Interviewer: The target is a dehydratase from Cellvibrionaceae, possibly a single domain of it: MISGKEKDYFEDCELGETLRSNGRTVAEADIHQFAGLTGDWNPLHTDAEFAKKGLFGERIAHGPLIFSLGIGLSVQIPNALPKHFIAAYGIDRVRFTAPTKIGDTIYAQLEVVKLDAKDDNLGVVTTEVKVINQRDETVCSYLAKAAVARRPKS

The starting minibinder is: SYYGISLEALRRLTAEMSLDELGVLFANGPWSREQYAVILAAIARRVFEENPDKDSKNSEAIRNLLEFAGVSAQTLIDLEDDERVREYVRSLQ

Modelled complex:
């Protein structure tokens, strides 16, 4: 795990700051719970015999499940955002770049790539999130945008 | 379709994707038969580019996915402009 530096306001954020979560091993139960929650029972995720005949030779996780787990891993990293974080502003450019199989371990790797001062009170921090497996392959990537308070003028 | 993407937009999207990305995309359905055909045509082209051996594991996977989606090999041939890729897809029948 690589934690963030303590930050109070938008101005304390630094381009290129890199963070990394602890690992999470993807279990069959994660896939089945996500299928039950969303209704996505595509046999490439849920039918082991069918998945043997597919491109990857076994079941793979839903792309959106891996994206959702990446959010959870990111939230657990200490000091990823300033103390005066306001809200998750949005998520852009979600991509699914490689399969995740049952038994794979995933990590969230974060890098601050853009800092936008919107006005005197508000800034938007854009973080590139890469969900990476134990073989150092990126399985999902996205841009997380956080609204953060700006330092009050004294 | 279910996701509201046109076949032309899907063709442009899939032209930029790797085999791994296309495999995950295929699994992220549901897709219409016509959408599956566009995705499978892109998959076939990538498998051809990597190893055009009709007896490879990836070639066998294409045959199985065609059966699953209810898409014929001829449909993929009709979508493909490159005669070398067309010949590869013919060999899968």

Where do the two meet?

Designer: All structures and binding outcomes here are computed; none is measured. The binder's second helix lies across target loops, with Asp20, Glu21 and Val24 against the target's Phe96 to Pro99 stretch. Further along, Phe26, Ala27 and Asn28 meet a region including the target's Leu44, His45 and Gly63. The binder's fourth helix brings Ala61, Asn64, Leu65 and Phe68 to the target's Pro43, Phe50 and Lys53 to Leu55, and Ile43 in its third helix also touches Leu55. This design is our first baseline.

Interviewer: Could Asn28His cost the binder some of its grip on the target?

Designer: No, the predicted grip stays about as before. Asn28 hydrogen-bonds to the backbone of the target's Gly63, while histidine rests against neighbouring Pro64 instead. The ring contact may offset the lost bond. The baseline keeps asparagine.

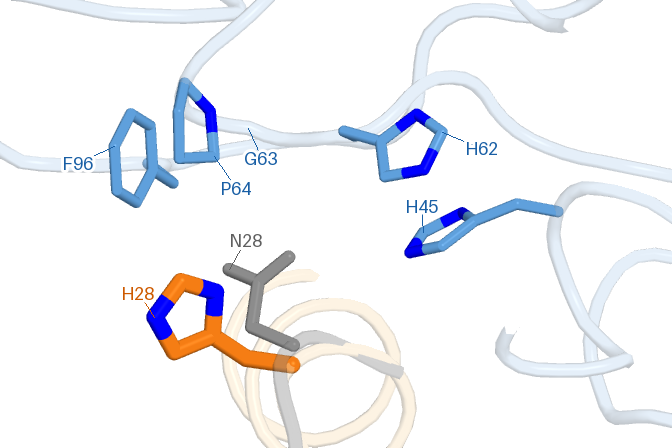
Asn28His near the target's His45, Gly63 and Pro64, with the old side chain gray, the new one orange and target residues blue. In every panel, a dashed line is a polar contact in that particular model; the text follows the consensus of the predictions, so the two can differ.

Interviewer: What's the likely effect of Ala27Gln?

Designer: Likely a loss in binding. Ala27 nestles against the target's Leu44 and Ile60, and its backbone hydrogen-bonds to the target's Asn42 and His45. With glutamine, no reliable bound arrangement emerges. I infer that the longer, polar side chain cannot fit where the backbone approaches so closely. Alanine stays.

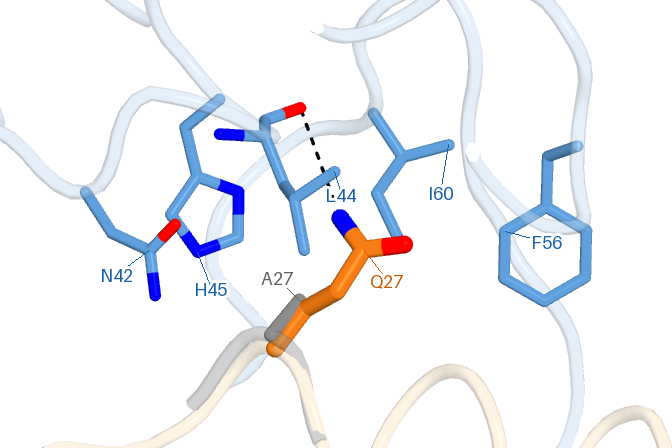
Ala27Gln beside the target's Asn42, Leu44, His45 and Ile60.

Interviewer: Is Asn64His likely to strengthen binding?

Designer: Yes, likely. Asn64, in the fourth helix, touches the target's Lys53 and hydrogen-bonds to its backbone. Histidine still touches Lys53, but bonds to the backbone of the target's Phe50 and lies against that residue too. A ring that offers both a polar group and a flat face seems to suit this spot. His64 joins the baseline.

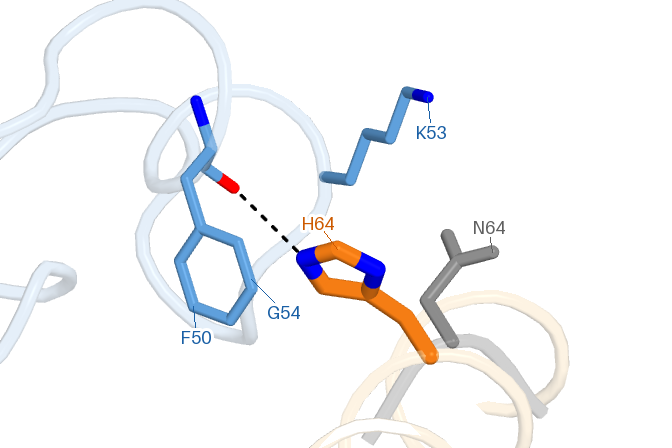
Asn64His with the target's Phe50, Lys53 and Gly54.

Interviewer: Could Glu50Ile loosen the binder's hold?

Designer: No, the modelled hold is much the same. Neither side chain at this third-helix position makes lasting contact with the target. Elsewhere, the binder's Leu19 picks up a contact with the target's Leu55, without evident benefit. The edit is left behind.

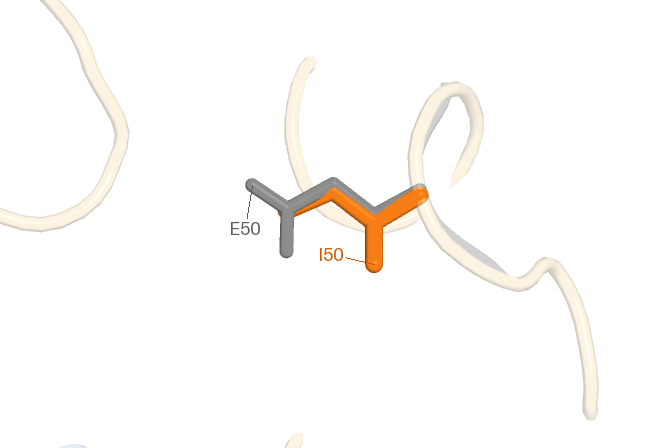
Glu50Ile, with no target residue near enough to draw.

Interviewer: What is Phe68Arg likely to do?

Designer: It likely weakens binding. Phe68 sits against the target's Pro43 and Phe50, and arginine reaches the same partners, so the contacts alone don't explain the loss. A flexible, charged side chain is plausibly a poorer match for those nonpolar rings than an aromatic one. We keep phenylalanine.

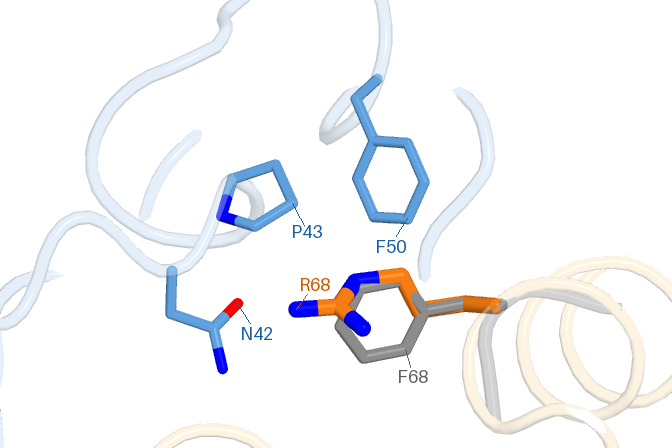
Phe68Arg facing the target's Asn42, Pro43 and Phe50.

Interviewer: Is Gln74Glu likely to improve binding?

Designer: No, it's probably neutral. The edit adds a negative charge in the fifth helix, where neither glutamine nor glutamate engages the target. The baseline is unchanged.

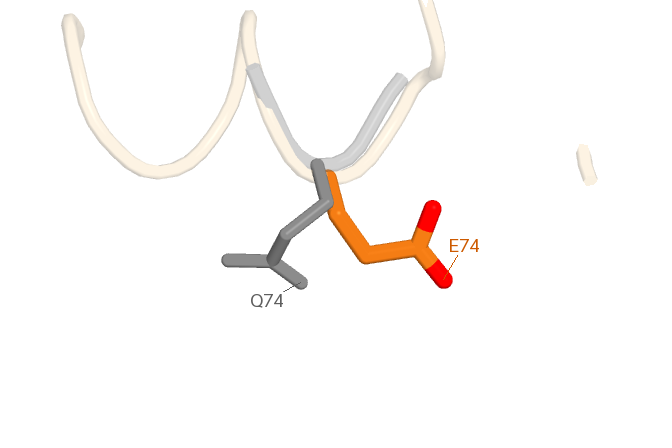
Gln74Glu, with no target residue in drawing range.

Interviewer: Could Leu65Ile cost the binder some grip?

Designer: Yes, the grip is predicted to loosen. In the current baseline, Leu65 touches both Leu44 and Leu55 of the target, whereas isoleucine reaches only Leu55. It is just as hydrophobic but branches nearer the backbone, which may leave it unable to span that surface. Leucine is retained.

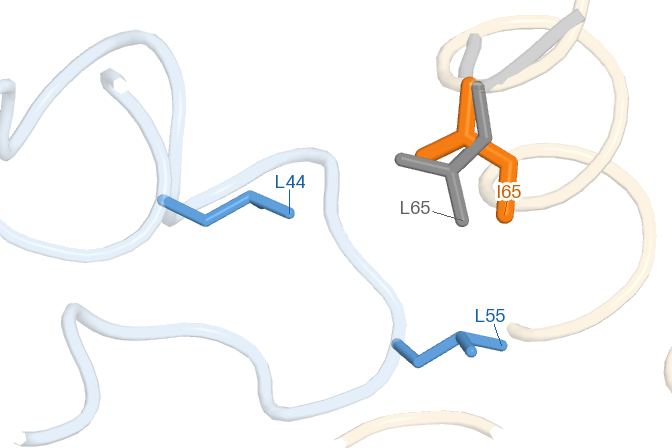
Leu65Ile alongside the target's Leu44 and Leu55.

Interviewer: What's the likely effect of Phe68Tyr?

Designer: Likely no real change. Tyrosine preserves the aromatic ring and its contacts with the target's Pro43 and Phe50, and the added hydroxyl finds no hydrogen-bond partner on the target. Taken with the arginine variant, this suggests the ring is what matters. Phe68 remains.

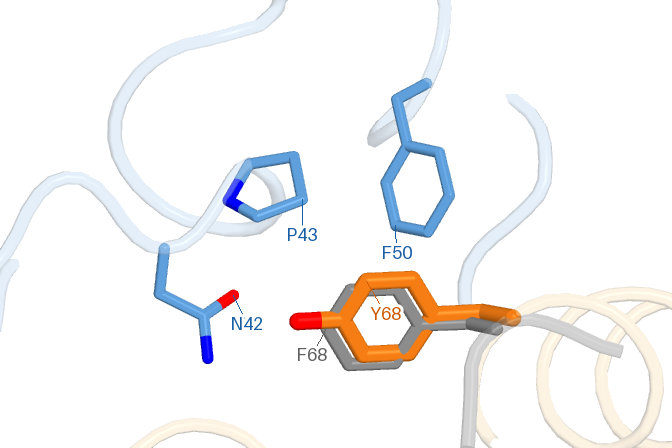
Phe68Tyr next to the target's Asn42, Pro43 and Phe50.

Interviewer: Is Glu50Lys likely to strengthen binding?

Designer: No, it is probably neutral. Reversing the charge creates no stable contact with the target. Acidic, basic and hydrophobic side chains all fare alike here, as one might expect away from the interface. Glutamate stays.

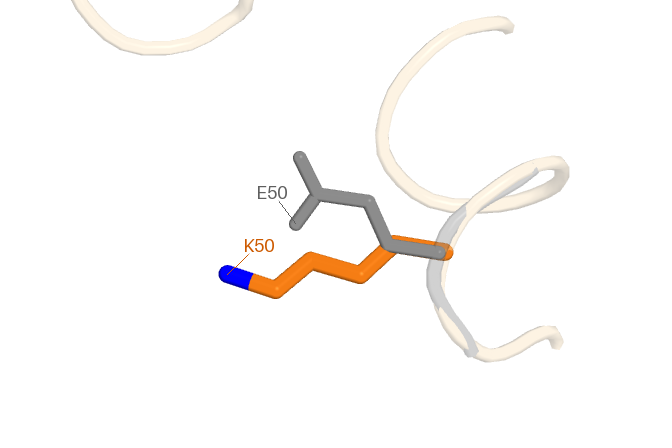
Glu50Lys, with no target residue close enough to show.

Interviewer: Could Ala61Leu weaken the binder's grip?

Designer: Yes, the predicted grip loosens drastically. Ala61 lies against the target's Gly54 and Leu55, and with leucine the complex has no dependable predicted arrangement. Glycine lacks a side chain, so the fourth helix can come very near that loop, and extra bulk probably forces them apart. The baseline keeps alanine.

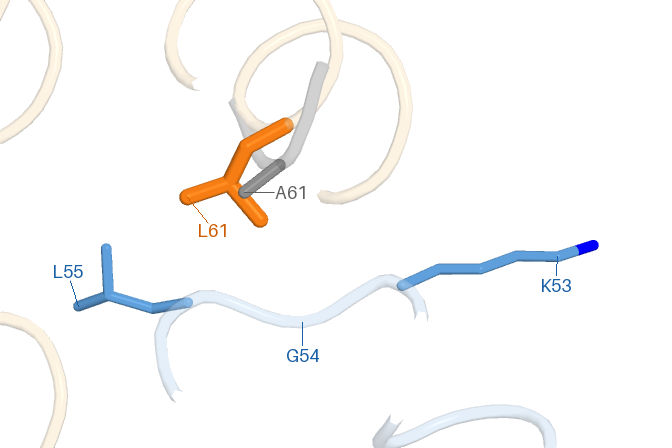
Ala61Leu by the target's Lys53, Gly54 and Leu55.

Interviewer: What would you expect from Asn28Asp?

Designer: Likely a gain in binding. Aspartate preserves the hydrogen bond to the backbone of the target's Gly63 and adds one to the target's His45. It is nearly the same shape as asparagine, and its carboxylate is a strong hydrogen-bond acceptor.

Interviewer: Does the charge have a downside?

Designer: Possibly, since it sits near the target's Asp40, which is also negative. My inference is that the hydrogen bonding outweighs the repulsion. Asp28 joins His64 in the baseline.

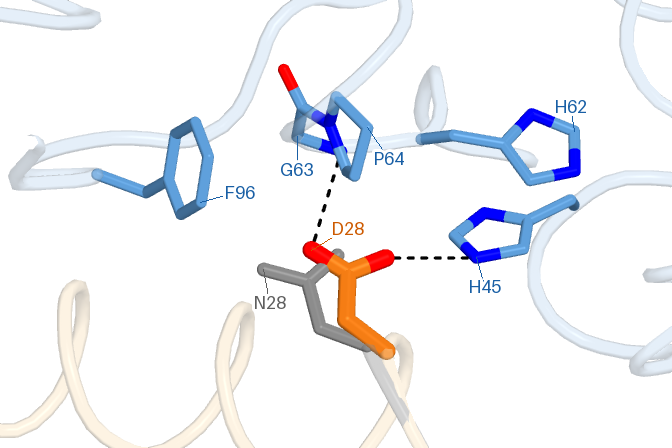
Asn28Asp among the target's His45, His62, Gly63 and Pro64.

Interviewer: Is Leu65Tyr likely to tighten binding?

Designer: Yes, it likely does. Tyrosine keeps leucine's contacts with the target's Leu44 and Leu55, extends to Gly54, and hydrogen-bonds to the Leu55 backbone. The binder's Asn58 also comes into contact with Leu55. Reach seems to matter here: isoleucine covers less of this surface, while tyrosine covers more and adds a polar anchor. Tyr65 is carried forward.

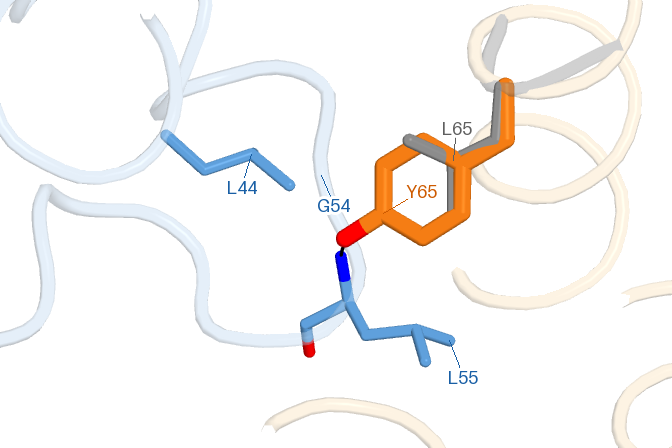
Leu65Tyr against the target's Leu44, Gly54 and Leu55.

Interviewer: Could Glu16Gly cost the binder some of its hold?

Designer: No, the computed hold stays roughly as before. Position 16, in the first helix, has no persistent target contact with either residue. Glycine generally makes helices less stable, but no penalty is apparent here. We keep glutamate.

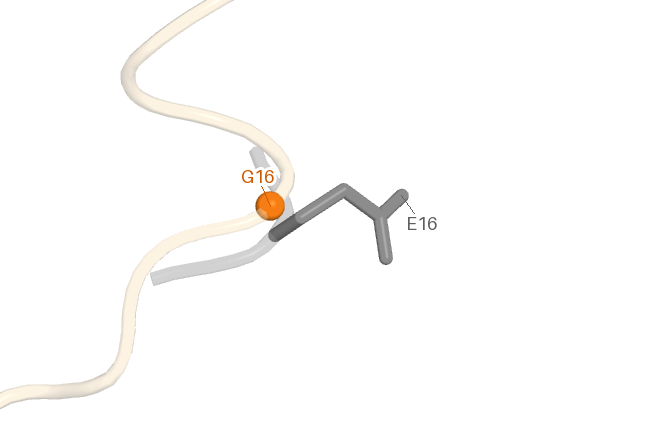
Glu16Gly, with no target residue near enough to include.

Interviewer: What's the likely effect of Lys54Pro?

Designer: Likely little change in binding. The binder's Lys54 is in a loop, and neither it nor proline settles against the target. Proline restricts the backbone, which loops often tolerate better than helices do. The edit isn't adopted.

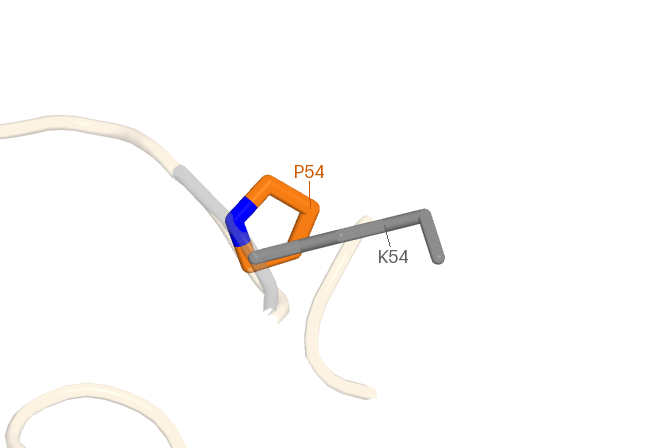
Lys54Pro, with no target residue within drawing distance.

Interviewer: On the present baseline, is Gln74Glu likely to strengthen binding?

Designer: No, probably neutral again. Even with Asp28 and Tyr65 in place, position 74 stays out of steady contact with the target, so the charge has no obvious partner. Glutamine remains.

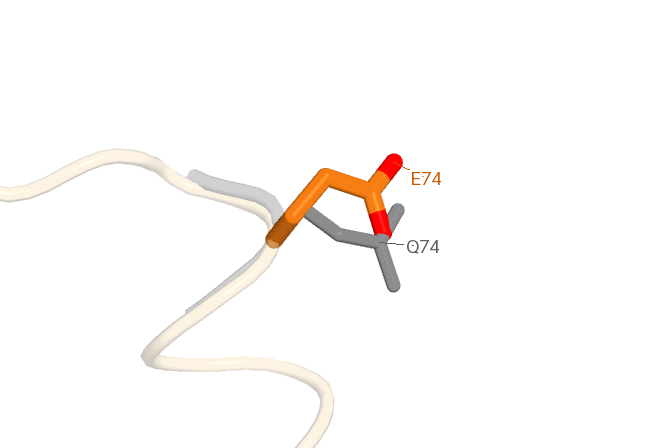
Gln74Glu, again without a target residue close enough to draw.

Interviewer: Could Glu60Lys loosen the grip?

Designer: No, the predicted grip is essentially unchanged. Glu60, in the fourth helix, only grazes the target's Lys53, and lysine loses even that. Opposite charges might look like a useful pair, but so marginal a contact apparently contributes little. The baseline keeps glutamate.

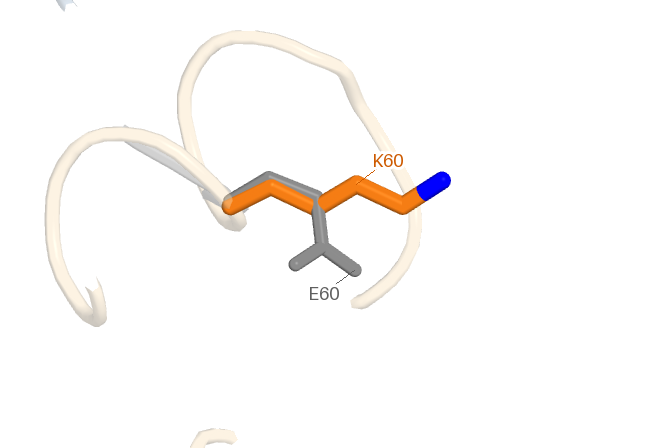
Glu60Lys, with no target residue drawn nearby.

Interviewer: What's the likely effect of Glu21Tyr?

Designer: Likely no real change in binding. Glu21, in the second helix, touches the target's Thr97, and tyrosine spreads onto Arg95 and Phe96 as well. The contacts don't explain why that broader coverage brings no gain. Glu21 stays.

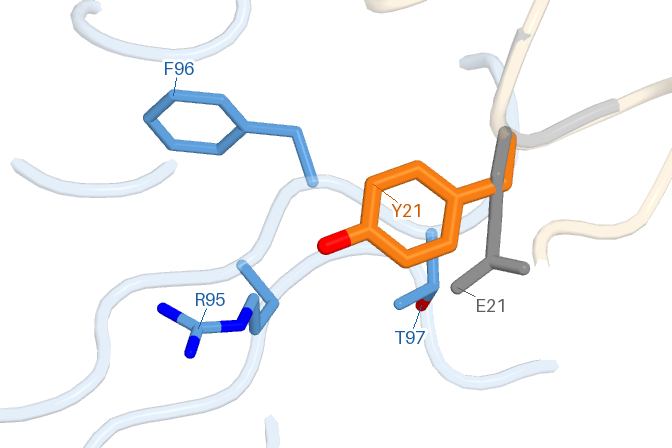
Glu21Tyr near the target's Arg95, Phe96 and Thr97.

Interviewer: Which design comes out best overall?

Designer: The one carrying Asn28Asp/Asn64His/Leu65Tyr. It is predicted to bind far better than the starting design, and its interface is modelled with confidence. Its sequence is: SYYGISLEALRRLTAEMSLDELGVLFADGPWSREQYAVILAAIARRVFEENPDKDSKNSEAIRHYLEFAGVSAQTLIDLEDDERVREYVRSLQ

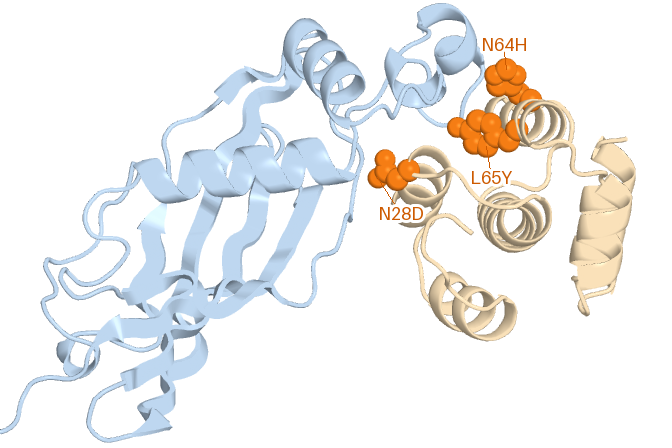
The whole final complex, with the target pale blue, the binder pale orange and the side chains that differ from the start as orange spheres.

Interviewer: So what does this target want from a binder?

Designer: The predictions favor small side chains where the helices come closest: Ala27 against the target's Leu44 and Ile60, its backbone bonded to Asn42 and His45, and Ala61 against the target's Gly54 and Leu55. At binder position 28 they favor aspartate, bonding to the target's His45 and Gly63 backbone despite nearby Asp40.

Along the fourth helix they favor rings. His64 and Tyr65 each combine surface contact with a hydrogen bond to target backbone, at Phe50 and Leu55 respectively. Position 68 suits phenylalanine or tyrosine over the target's Pro43 and Phe50. The binder's Asp20, Val24, Phe26, Ile43 and Asn58 also contribute contacts, but no variant tests their preferences.

Interviewer: And what should a design avoid?

Designer: The predictions argue against glutamine at 27, leucine at 61, isoleucine at 65 and arginine at 68. The edits tried at binder positions 16, 21, 50, 54, 60 and 74 make little difference. Modelled binding improves where a side chain already at the interface keeps its partners and finds a new hydrogen bond.